# Side-chain swaps in an antibody Fv modelled against EthD

The target is EthD, an ethyl tert-butyl ether degradation protein from the Terrabacteria group, and the sequence used may represent one domain of it. Its site is a largely helical surface bordered by a loop and a strand. Structures and binding outcomes here all come from computation, with nothing measured.

Target sequence: MYRLTVLYPPPVDPDHFRTYYEEKHLPLARRLPNLRAMTYSLAVTGLARESPYFAIWAADFESAEVMQEALDSAVGRQLTADVPNYATGGALILHYPLHND

Starting Fv: VH: DVQLQESGPSLVKPSQTLSLTCSVTGDPIFAFFLSWIRKFPGNRLEYMGYVNMFGFAKYNPSLKSRISITRDTSKNQYYLDLNSVTTEDTATYYCANIIQDYWGQGTLVTVSA VL: DIVLTQSPATLSVTPGNSVSLSCRASQSVGKNLHWYQQKSHESPRLLIKYSSHLESGIPSRFSGSGSGTDFTLSINSVETEDFGMYFCQQQYGSHFTFGGGTKLEIK

The two are predicted to dock like this:
């Protein structure tokens, strides 16, 4: 399994982020080709220290190649281009292999 | 918030390599899928290729043997190299994010002996 | 390659009249068909994305329709500022293509 993660710092308008994200962005994200799993939270809390992130999203793919093809698809390009419509605090995009034990 | 600016030579001799730079100001997310497009005399547009968020390029198949699109993320710059040019490569060259509709102003490159 | 055929090549119109521009794809692109305007000495400007979605800041006299292979850009009550080139463009595959363009000119 291979994971794509997006960490969102606090936006200027958190209510707009929540509304737009759930009503516009996530429906598009669910259409990513070959998506195995998708999770998110709009309620990120730091343990011991204040979280630098407002929200987190993660998606699982069978492999890095499958993830790259998904992001390079028509849906993936549209999804990436949509991020500035709600993420005024930016987005940190991470990808990494998963090891199951 | 995002600006794109092409730079490079305005005149290139046949058989040489045409090399252009696109300078991007703003968040790197606005330069995902940074594209090169050219407009020929007679107003025909040709999509040349793009570089994706992973730094991998996708090219127009008709140009694949002669084109290279690369980037330097530390400078937020994107590069077009087109090898073995002919007079048929004379065009106005644009860098753009066509998905979000950000375009440079374009730069005319003339290929002439 | 997905070939986009635009017709007519040139369209002459008196300001105030309405026009329709055609774009036909050689294979289905779903709704991944976009319309650009390019005036003399300017960069292209996006008018319609995803066949029918009007881009922010574009006048409501512009509209788009179609899916699959047949697409139409409509301009209701053409204004003098609308003259120029119009291109369709597809973003369906890994290689994007433009149509040959339609020149909109004053009659």
């Amino acid at each position: 399994m291979y994971r794509l993660t997006v960490l969102y710092p606090p936006p200027v308008d958190p209510d707009h982020f929540r509304t737009y994200y759930e009503e516009k962005h996530l429906p598009l994200a669910r259409r990513l080709p070959n998506l195995r799993a998708m999770t998110y939270s709009l309620a990120v809390t730091g343990l011991a220290r204040e979280s630098p992130y407002f929200a987190i999203w993660a998606a699982d793919f069978e492999s890095a190649e499958v993830m790259q093809e998904a992001l390079d698809s028509a849906v993936g390009r549209q999804l990436t281009a949509d991020v500035p419509n709600y993420a005024t605090g930016g987005a940190l995009i991470l990808h990494y292999p998963l090891h199951n034990d | 918030d995002v600006q794109l600016q092409e730079s490079g030579p305005s005149l290139v001799k046949p058989s040489q390599t045409l090399s252009l730079t696109c300078s991007v100001t703003g968040d790197p997310i606005f330069a995902f899928f940074l594209s090169w497009i050219r407009k020929f005399p007679g107003n025909r547009l040709e999509y040349m290729g793009y570089v994706n968020m992973f730094g991998f390029a996708k090219y127009n198949p008709s140009l694949k043997s002669r084109i290279s699109i690369t980037r330097d993320t530390s400078k937020n710059q994107y590069y077009l190299d087109l090898n073995s040019v002919t007079t048929e490569d004379t065009a106005t060259y644009y860098c753009a994010n066509i998905i979000q509709d950000y375009w440079g102003q374009g730069t005319l490159v003339t290929v002439s002996a | 390659d997905i070939v986009l055929t635009q017709s007519p090549a040139t369209l002459s119109v008196t300001p105030g009249n309405s026009v329709s521009l055609s774009c036909r794809a050689s294979q289905s692109v779903g709704k991944n068909l976009h319309w650009y305007q390019q005036k003399s000495h300017e960069s292209p400007r996006l008018l319609i994305k995803y066949s029918s979605h009007l881009e922010s800041g574009i006048p409501s006299r512009f509209s788009g329709s179609g899916s699959g292979t047949d697409f139409t850009l409509s301009i209701n009550s053409v204004e003098t500022e609308d003259f120029g080139m119009y291109f369709c463009q597809q973003q369906y595959g890994s290689h994007f293509t433009f149509g040959g363009g339609t020149k909109l000119e004053i009659k």

The prefixes H: and L: mark the binder's heavy and light chains, while target residues have no prefix. Numbering is sequential along each chain rather than following an antibody scheme.

In the starting model, the heavy chain covers a hydrophobic stretch including M67, L71, P84 and I93, and makes polar contacts with D72. The light chain meets R77 and Q78. Each step applies one or more swaps to the running best, initially this Fv, and is compared with it.

## Step 1. H:N52E + H:F56I + L:G93W

In CDR-H2, H:N52 grazes D72 and H:F56 rests on Q68, while the backbone of L:G93 in CDR-L3 hydrogen-bonds to R77. The variant is predicted to bind far more weakly and is dropped. It has no reliable pose. Glutamate may repel D72, and tryptophan may not fit where glycine sat, but the effects cannot be separated.

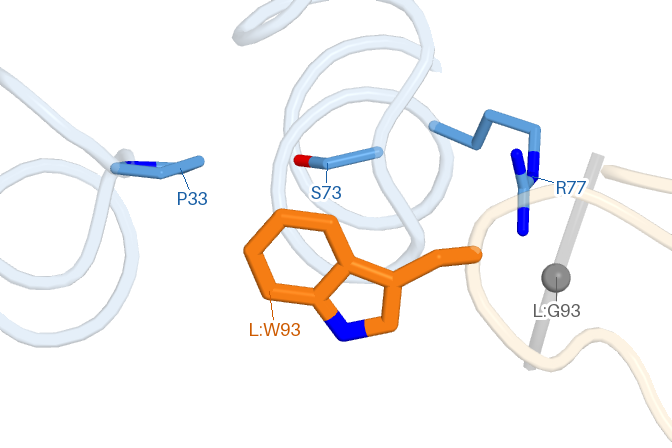
L:G93W near P33, S73 and R77, with the old side chain gray, the new one orange and target residues blue. Here and below, any dashes link polar atoms that lie close in one sampled model; a bond that most other predictions lack is treated as absent in the text.

## Step 2. H:N52S + H:K58I + L:Y92F

H:N52 lies at the edge of D72, with which H:K58 forms a salt bridge; L:Y92 has no consistent partner. Predicted affinity decreases sharply, so the starting Fv stays. No convincing complex emerges. Isoleucine cannot pair with a carboxylate, which makes the missing salt bridge a plausible contributor.

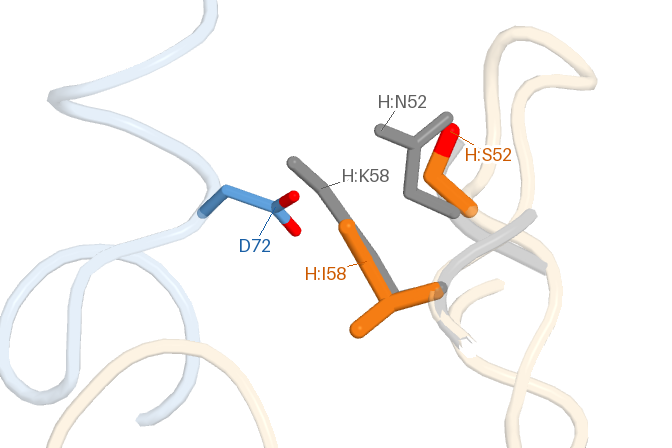
H:K58I and H:N52S beside D72.

## Step 3. H:I29F + H:I98N + L:S94K

H:I29 in CDR-H1 only brushes V83, and neither H:I98 in CDR-H3 nor L:S94 holds a steady contact. This combination ranks higher and becomes the running best.

H:F29 now packs against V83, A91 and I93, H:N98 skims T80 and A81, and L:K94 remains uninvolved. H:F33 gains contact with D72, while H:I99 loses packing on R77 and H:Q100 on A81. A larger ring filling a hydrophobic patch is an attractive explanation, though no swap is tested alone.

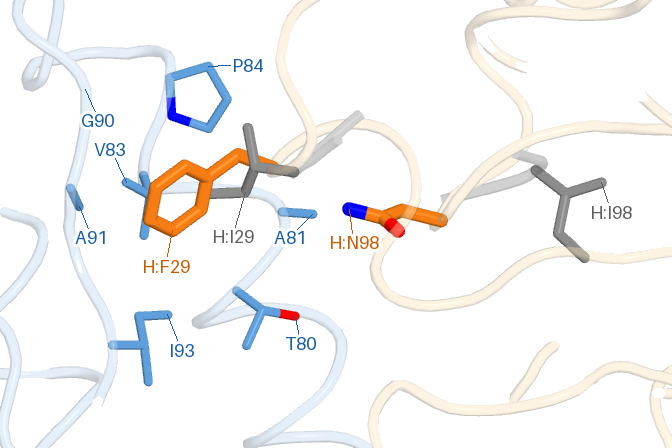
H:I29F and H:I98N with T80, A81, V83, A91 and I93.

## Step 4. H:F32H + H:N98Y + L:F96Q

H:F32 lies against T80 and I93, H:N98 lightly meets T80 and A81, and L:F96 lies against R77. The result is a large predicted loss, and the swaps are discarded. With the pose uncertain, one can only suspect that polar replacements for the phenylalanines weaken packing, or that tyrosine crowds H:98.

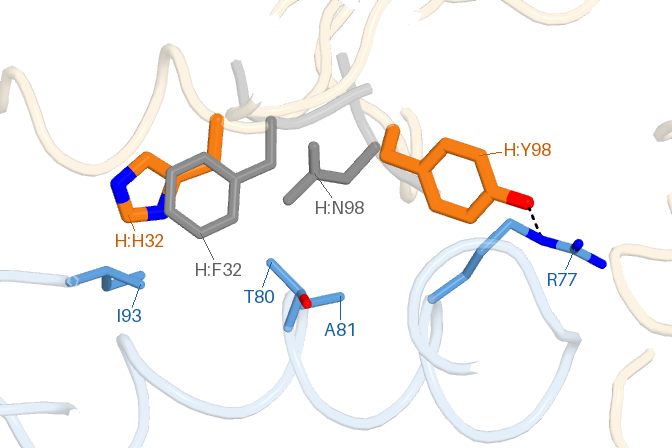
H:F32H and H:N98Y near R77, T80, A81 and I93.

## Step 5. H:F29Y + H:F30T + L:Q91I

H:F29 covers V83, A91 and I93, H:F30 sits on P84, and the L:Q91 backbone hydrogen-bonds to R77. The variant ranks lower and is not kept.

H:Y29 shifts to G90 and A91, H:T30 loses P84, and L:I91 hardly reaches R77. H:F32 picks up V83, but H:F33 and H:Y50 stop packing on D72. Thinner hydrophobic cover and the lost hydrogen bond could both contribute.

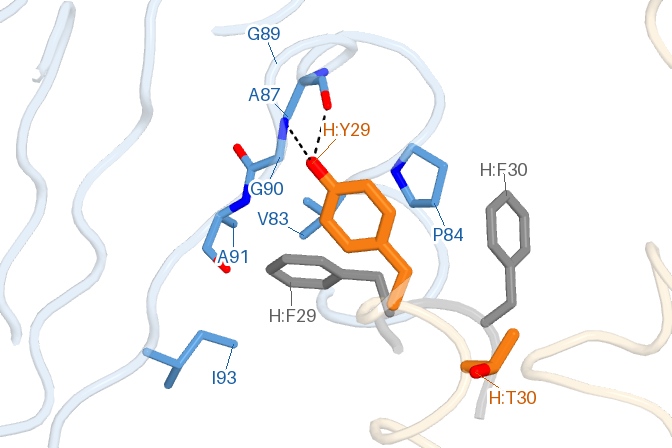
H:F29Y and H:F30T near V83, P84, G90, A91 and I93.

## Step 6. H:N52R + H:F56Y + L:Y50N

In the running best, H:N52 hydrogen-bonds to D72, H:F56 contacts Q68, and L:Y50 in CDR-L2 rests against Q78. Predicted binding is much weaker, and nothing carries forward. The complex cannot be placed reliably. Arginine may be too long at H:52 despite its complementary charge, and asparagine removes the ring facing Q78.

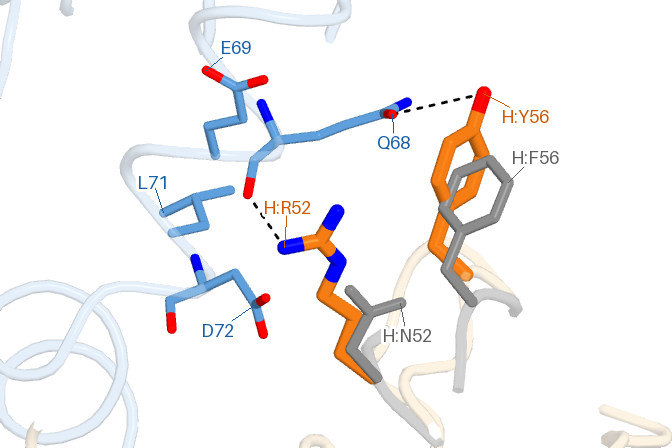
H:N52R and H:F56Y near Q68, E69, L71 and D72.

## Step 7. L:Y50R

This swap replaces only the tyrosine lying against Q78. It ranks far lower and is set aside. Although no dependable pose remains, the loss belongs to this position. Arginine may be a poor substitute for the flat ring, and it brings positive charge toward a helix already carrying R77.

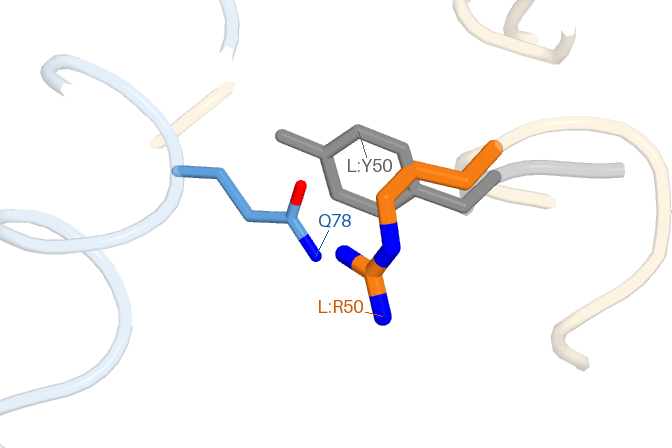
L:Y50R beside Q78.

## Step 8. H:F30Y + H:N98R + H:I99V

H:F30 contacts P84, H:N98 just reaches T80 and A81, and H:I99 packs against A81. A steep predicted loss leaves the running best unchanged. There is no trustworthy structure to explain it, although a long, charged residue at H:98 may be hard to accommodate.

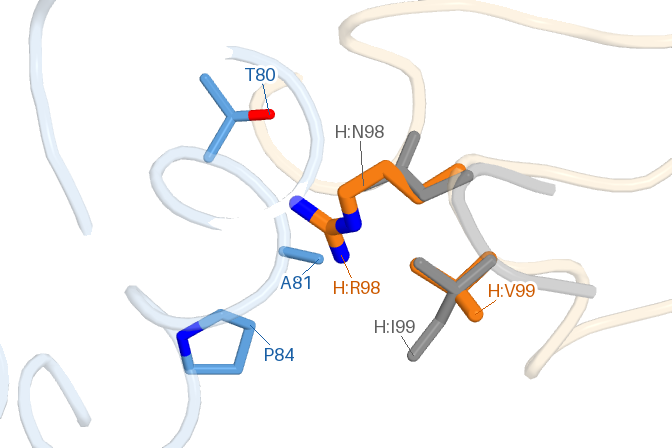
H:N98R and H:I99V near T80, A81 and P84.

## Step 9. L:N32Y

L:N32 in CDR-L1 makes only glancing contact with A74. With tyrosine here, the Fv is predicted to bind more tightly and becomes the running best.

L:Y32 packs against A74 and Q78 and hydrogen-bonds to Q78, although H:F29 loses its packing on A91 and I93. Tyrosine probably spans a gap that asparagine cannot, offering the helix both a broad surface and a polar partner.

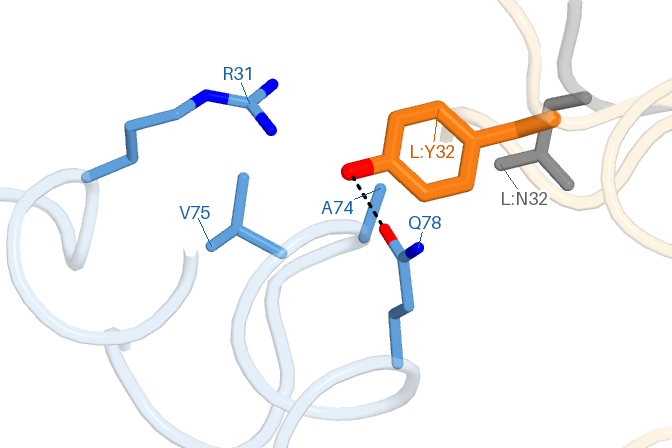
L:N32Y with R31, A74, V75 and Q78.

## Step 10. L:Y50K

L:Y50 still rests on Q78, now alongside L:Y32. Lysine brings a large decrease in predicted affinity and is rejected. The pose is again unresolved. Together with step 7, this suggests that a flexible, positive side chain cannot stand in for the ring.

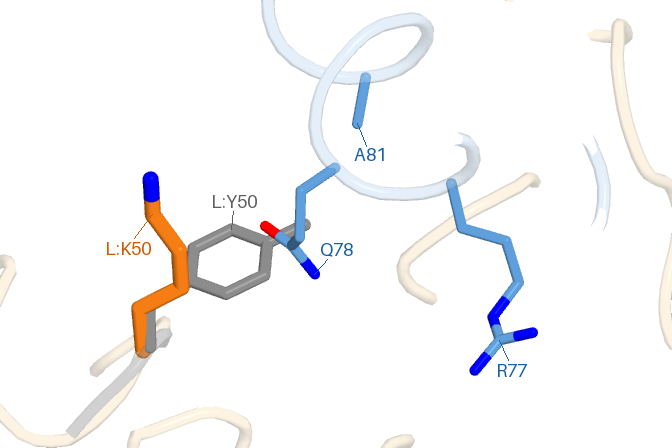
L:Y50K near R77, Q78 and A81.

## Step 11. H:A31F + H:F56K + L:Y92D

H:A31 has no stable contact, H:F56 now only brushes Q68, and L:Y92 grazes A74 and R77. The outcome is a predicted gain, and all three swaps enter the running best.

H:F31 finds no steady partner, and H:K56 and L:D92 only skim Q68 and A74, respectively. These contacts do not explain the gain. Longer-range attraction, of H:K56 to D72 or L:D92 to R77, is possible but unproven.

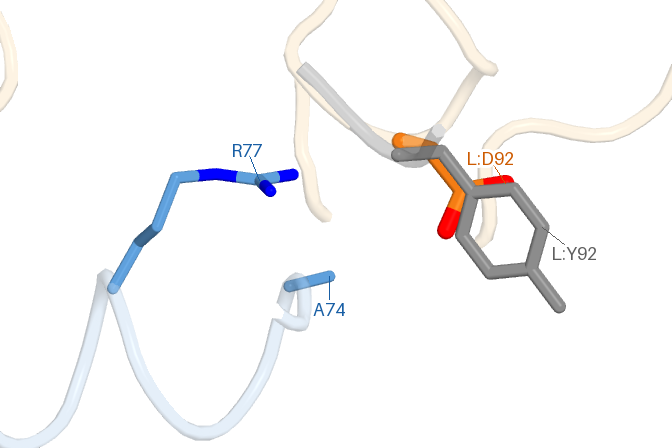
L:Y92D near A74 and R77.

## Step 12. L:K31N

L:K31 has no lasting contact with the target. Predicted affinity is essentially unchanged, so the running best keeps its lysine. Asparagine is equally uninvolved, as might be expected outside the interface, and a new hydrogen bond from H:K56 to Q68 brings no evident benefit.

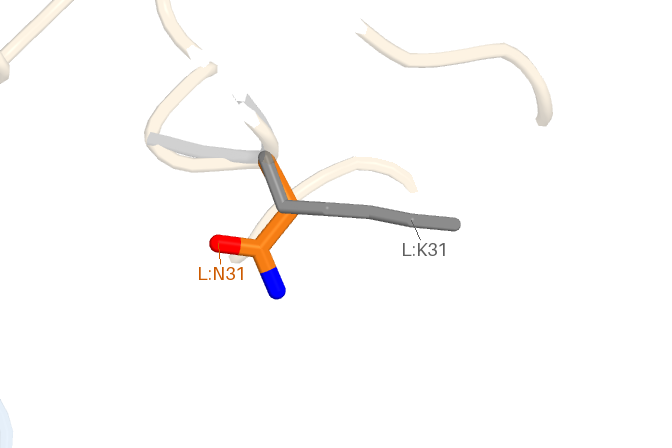
L:K31N, with no target residue close enough to draw.

## Step 13. H:P28L + L:G30E + L:Y32F

H:P28 and L:G30 lack steady partners, whereas L:Y32 packs on A74 and Q78 and hydrogen-bonds to the latter. The variant is predicted to bind more weakly and is dropped.

H:L28 and L:E30 remain uninvolved. L:F32 keeps the packing and adds V75 but cannot form the hydrogen bond. Elsewhere, H:F31 reaches I93 and H:K56 hydrogen-bonds to Q68. The missing hydroxyl is a likely cost, although replacing proline and glycine could also alter the loops.

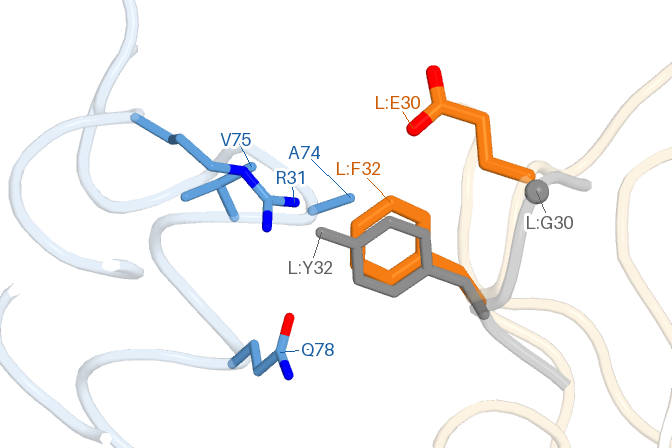
L:Y32F and L:G30E near R31, A74, V75 and Q78.

## Step 14. H:Y50L + H:N98Q + L:Y32F

H:Y50 and L:Y32 each combine packing with a hydrogen bond, to D72 and Q78 respectively, while H:N98 brushes A81. This design ranks far lower and goes no further. Its pose is unreliable, but removing hydrogen-bonding groups from both chains plausibly contributes.

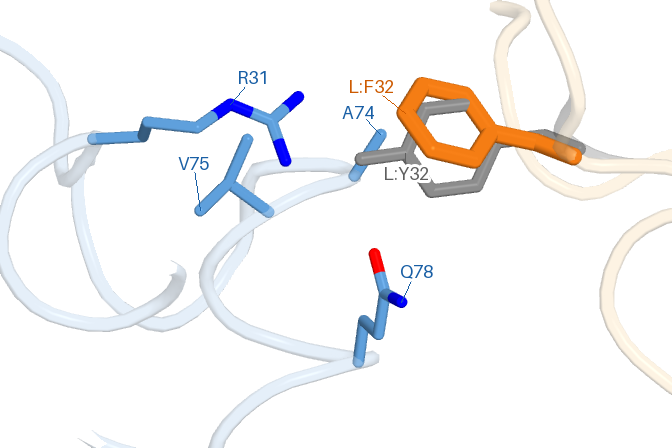
L:Y32F near R31, A74, V75 and Q78.

## Step 15. H:N52S

H:N52 makes only light contact with D72 in the running best. Serine gives a predicted loss, so asparagine stays. H:S52 grazes D72 in much the same way, leaving the result unexplained by contacts. Asparagine may support the loop or supply the occasional hydrogen bond noted in step 6.

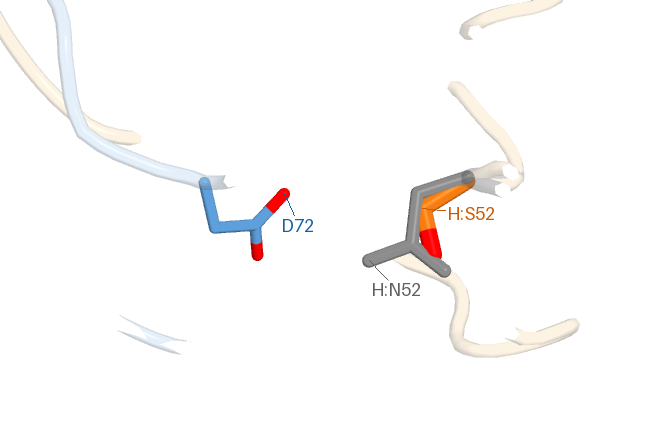
H:N52S beside D72.

## Step 16. H:F33W + H:Y50N + L:Y50R

H:F33 lies against D72 and R77, H:Y50 packs on and hydrogen-bonds to D72, and L:Y50 rests on Q78. Predicted affinity decreases greatly, and the swaps are abandoned.

H:W33 contacts L71, R77 and T80 and hydrogen-bonds to D72, but H:N50 disengages. L:R50 still lies on Q78, whose hydrogen bond passes from L:Y32 to L:H34, and H:K58 comes close to the like-charged R77. Since L:Y50R is costly alone in step 7, tryptophan's own effect is unclear.

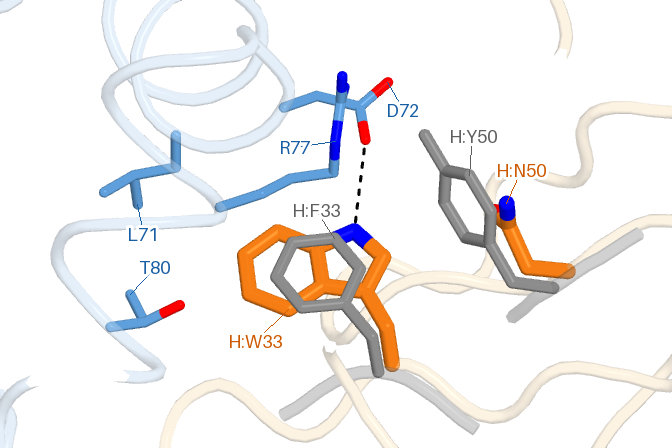
H:F33W and H:Y50N with L71, D72, R77 and T80.

## Step 17. H:F33H + H:N52H + H:I99Q

H:F33 packs against D72 and R77, H:N52 grazes D72, and H:I99 skims R77 and A81. The variant ranks lower and is not adopted.

H:H33 retains only R77, H:H52 packs on D72, and H:Q99 stays marginal. H:F30 moves from P84 to V83 and I93. The smaller, more polar ring at H:33 may fill its space less well, though any of the swaps could be responsible.

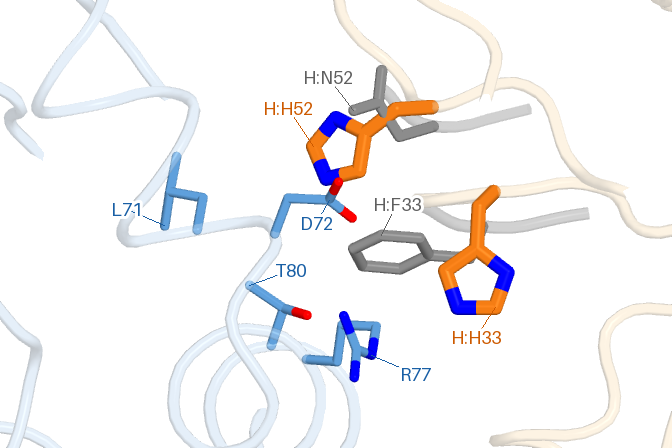
H:F33H and H:N52H near L71, D72, R77 and T80.

## The resulting design

The best design is that of step 11, carrying H:I29F + H:A31F + H:F56K + H:I98N + L:N32Y + L:Y92D + L:S94K. It is predicted to bind far more tightly than the starting Fv, with a confidently modelled interface.

Final Fv: VH: DVQLQESGPSLVKPSQTLSLTCSVTGDPFFFFFLSWIRKFPGNRLEYMGYVNMFGKAKYNPSLKSRISITRDTSKNQYYLDLNSVTTEDTATYYCANNIQDYWGQGTLVTVSA VL: DIVLTQSPATLSVTPGNSVSLSCRASQSVGKYLHWYQQKSHESPRLLIKYSSHLESGIPSRFSGSGSGTDFTLSINSVETEDFGMYFCQQQDGKHFTFGGGTKLEIK

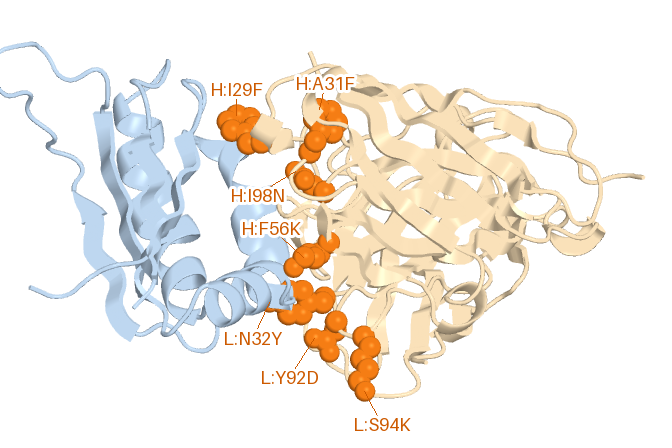
The final complex, with the target pale blue, the binder pale orange and side chains differing from the start as orange spheres.

## What the predictions favor against EthD

The predictions favor aromatic cover of the hydrophobic surface. In the final model, H:F29 lies over V83, P84, A87, G90 and A91, with H:F30 on P84 and H:F32 on T80 and I93. H:M53 meets L71, and H:F54 covers M67, Q68, L71 and H95, although neither position is varied.

The polar residues appear to want specific partners. D72 takes a hydrogen bond from H:Y50 and a salt bridge from H:K58, with asparagine preferred nearby at H:52. R77 is flanked by H:F33 and L:F96 and hydrogen-bonds to the L:Q91 backbone. Q78 is best served by tyrosines at L:32 and L:50.

Single swaps give the firmest guidance: choose tyrosine over asparagine at L:32, and avoid arginine or lysine at L:50 and serine at H:52. Combined swaps argue more tentatively against polar replacements for the interface phenylalanines, larger residues at H:98, and removal of the partners of D72 or the hydroxyl facing Q78.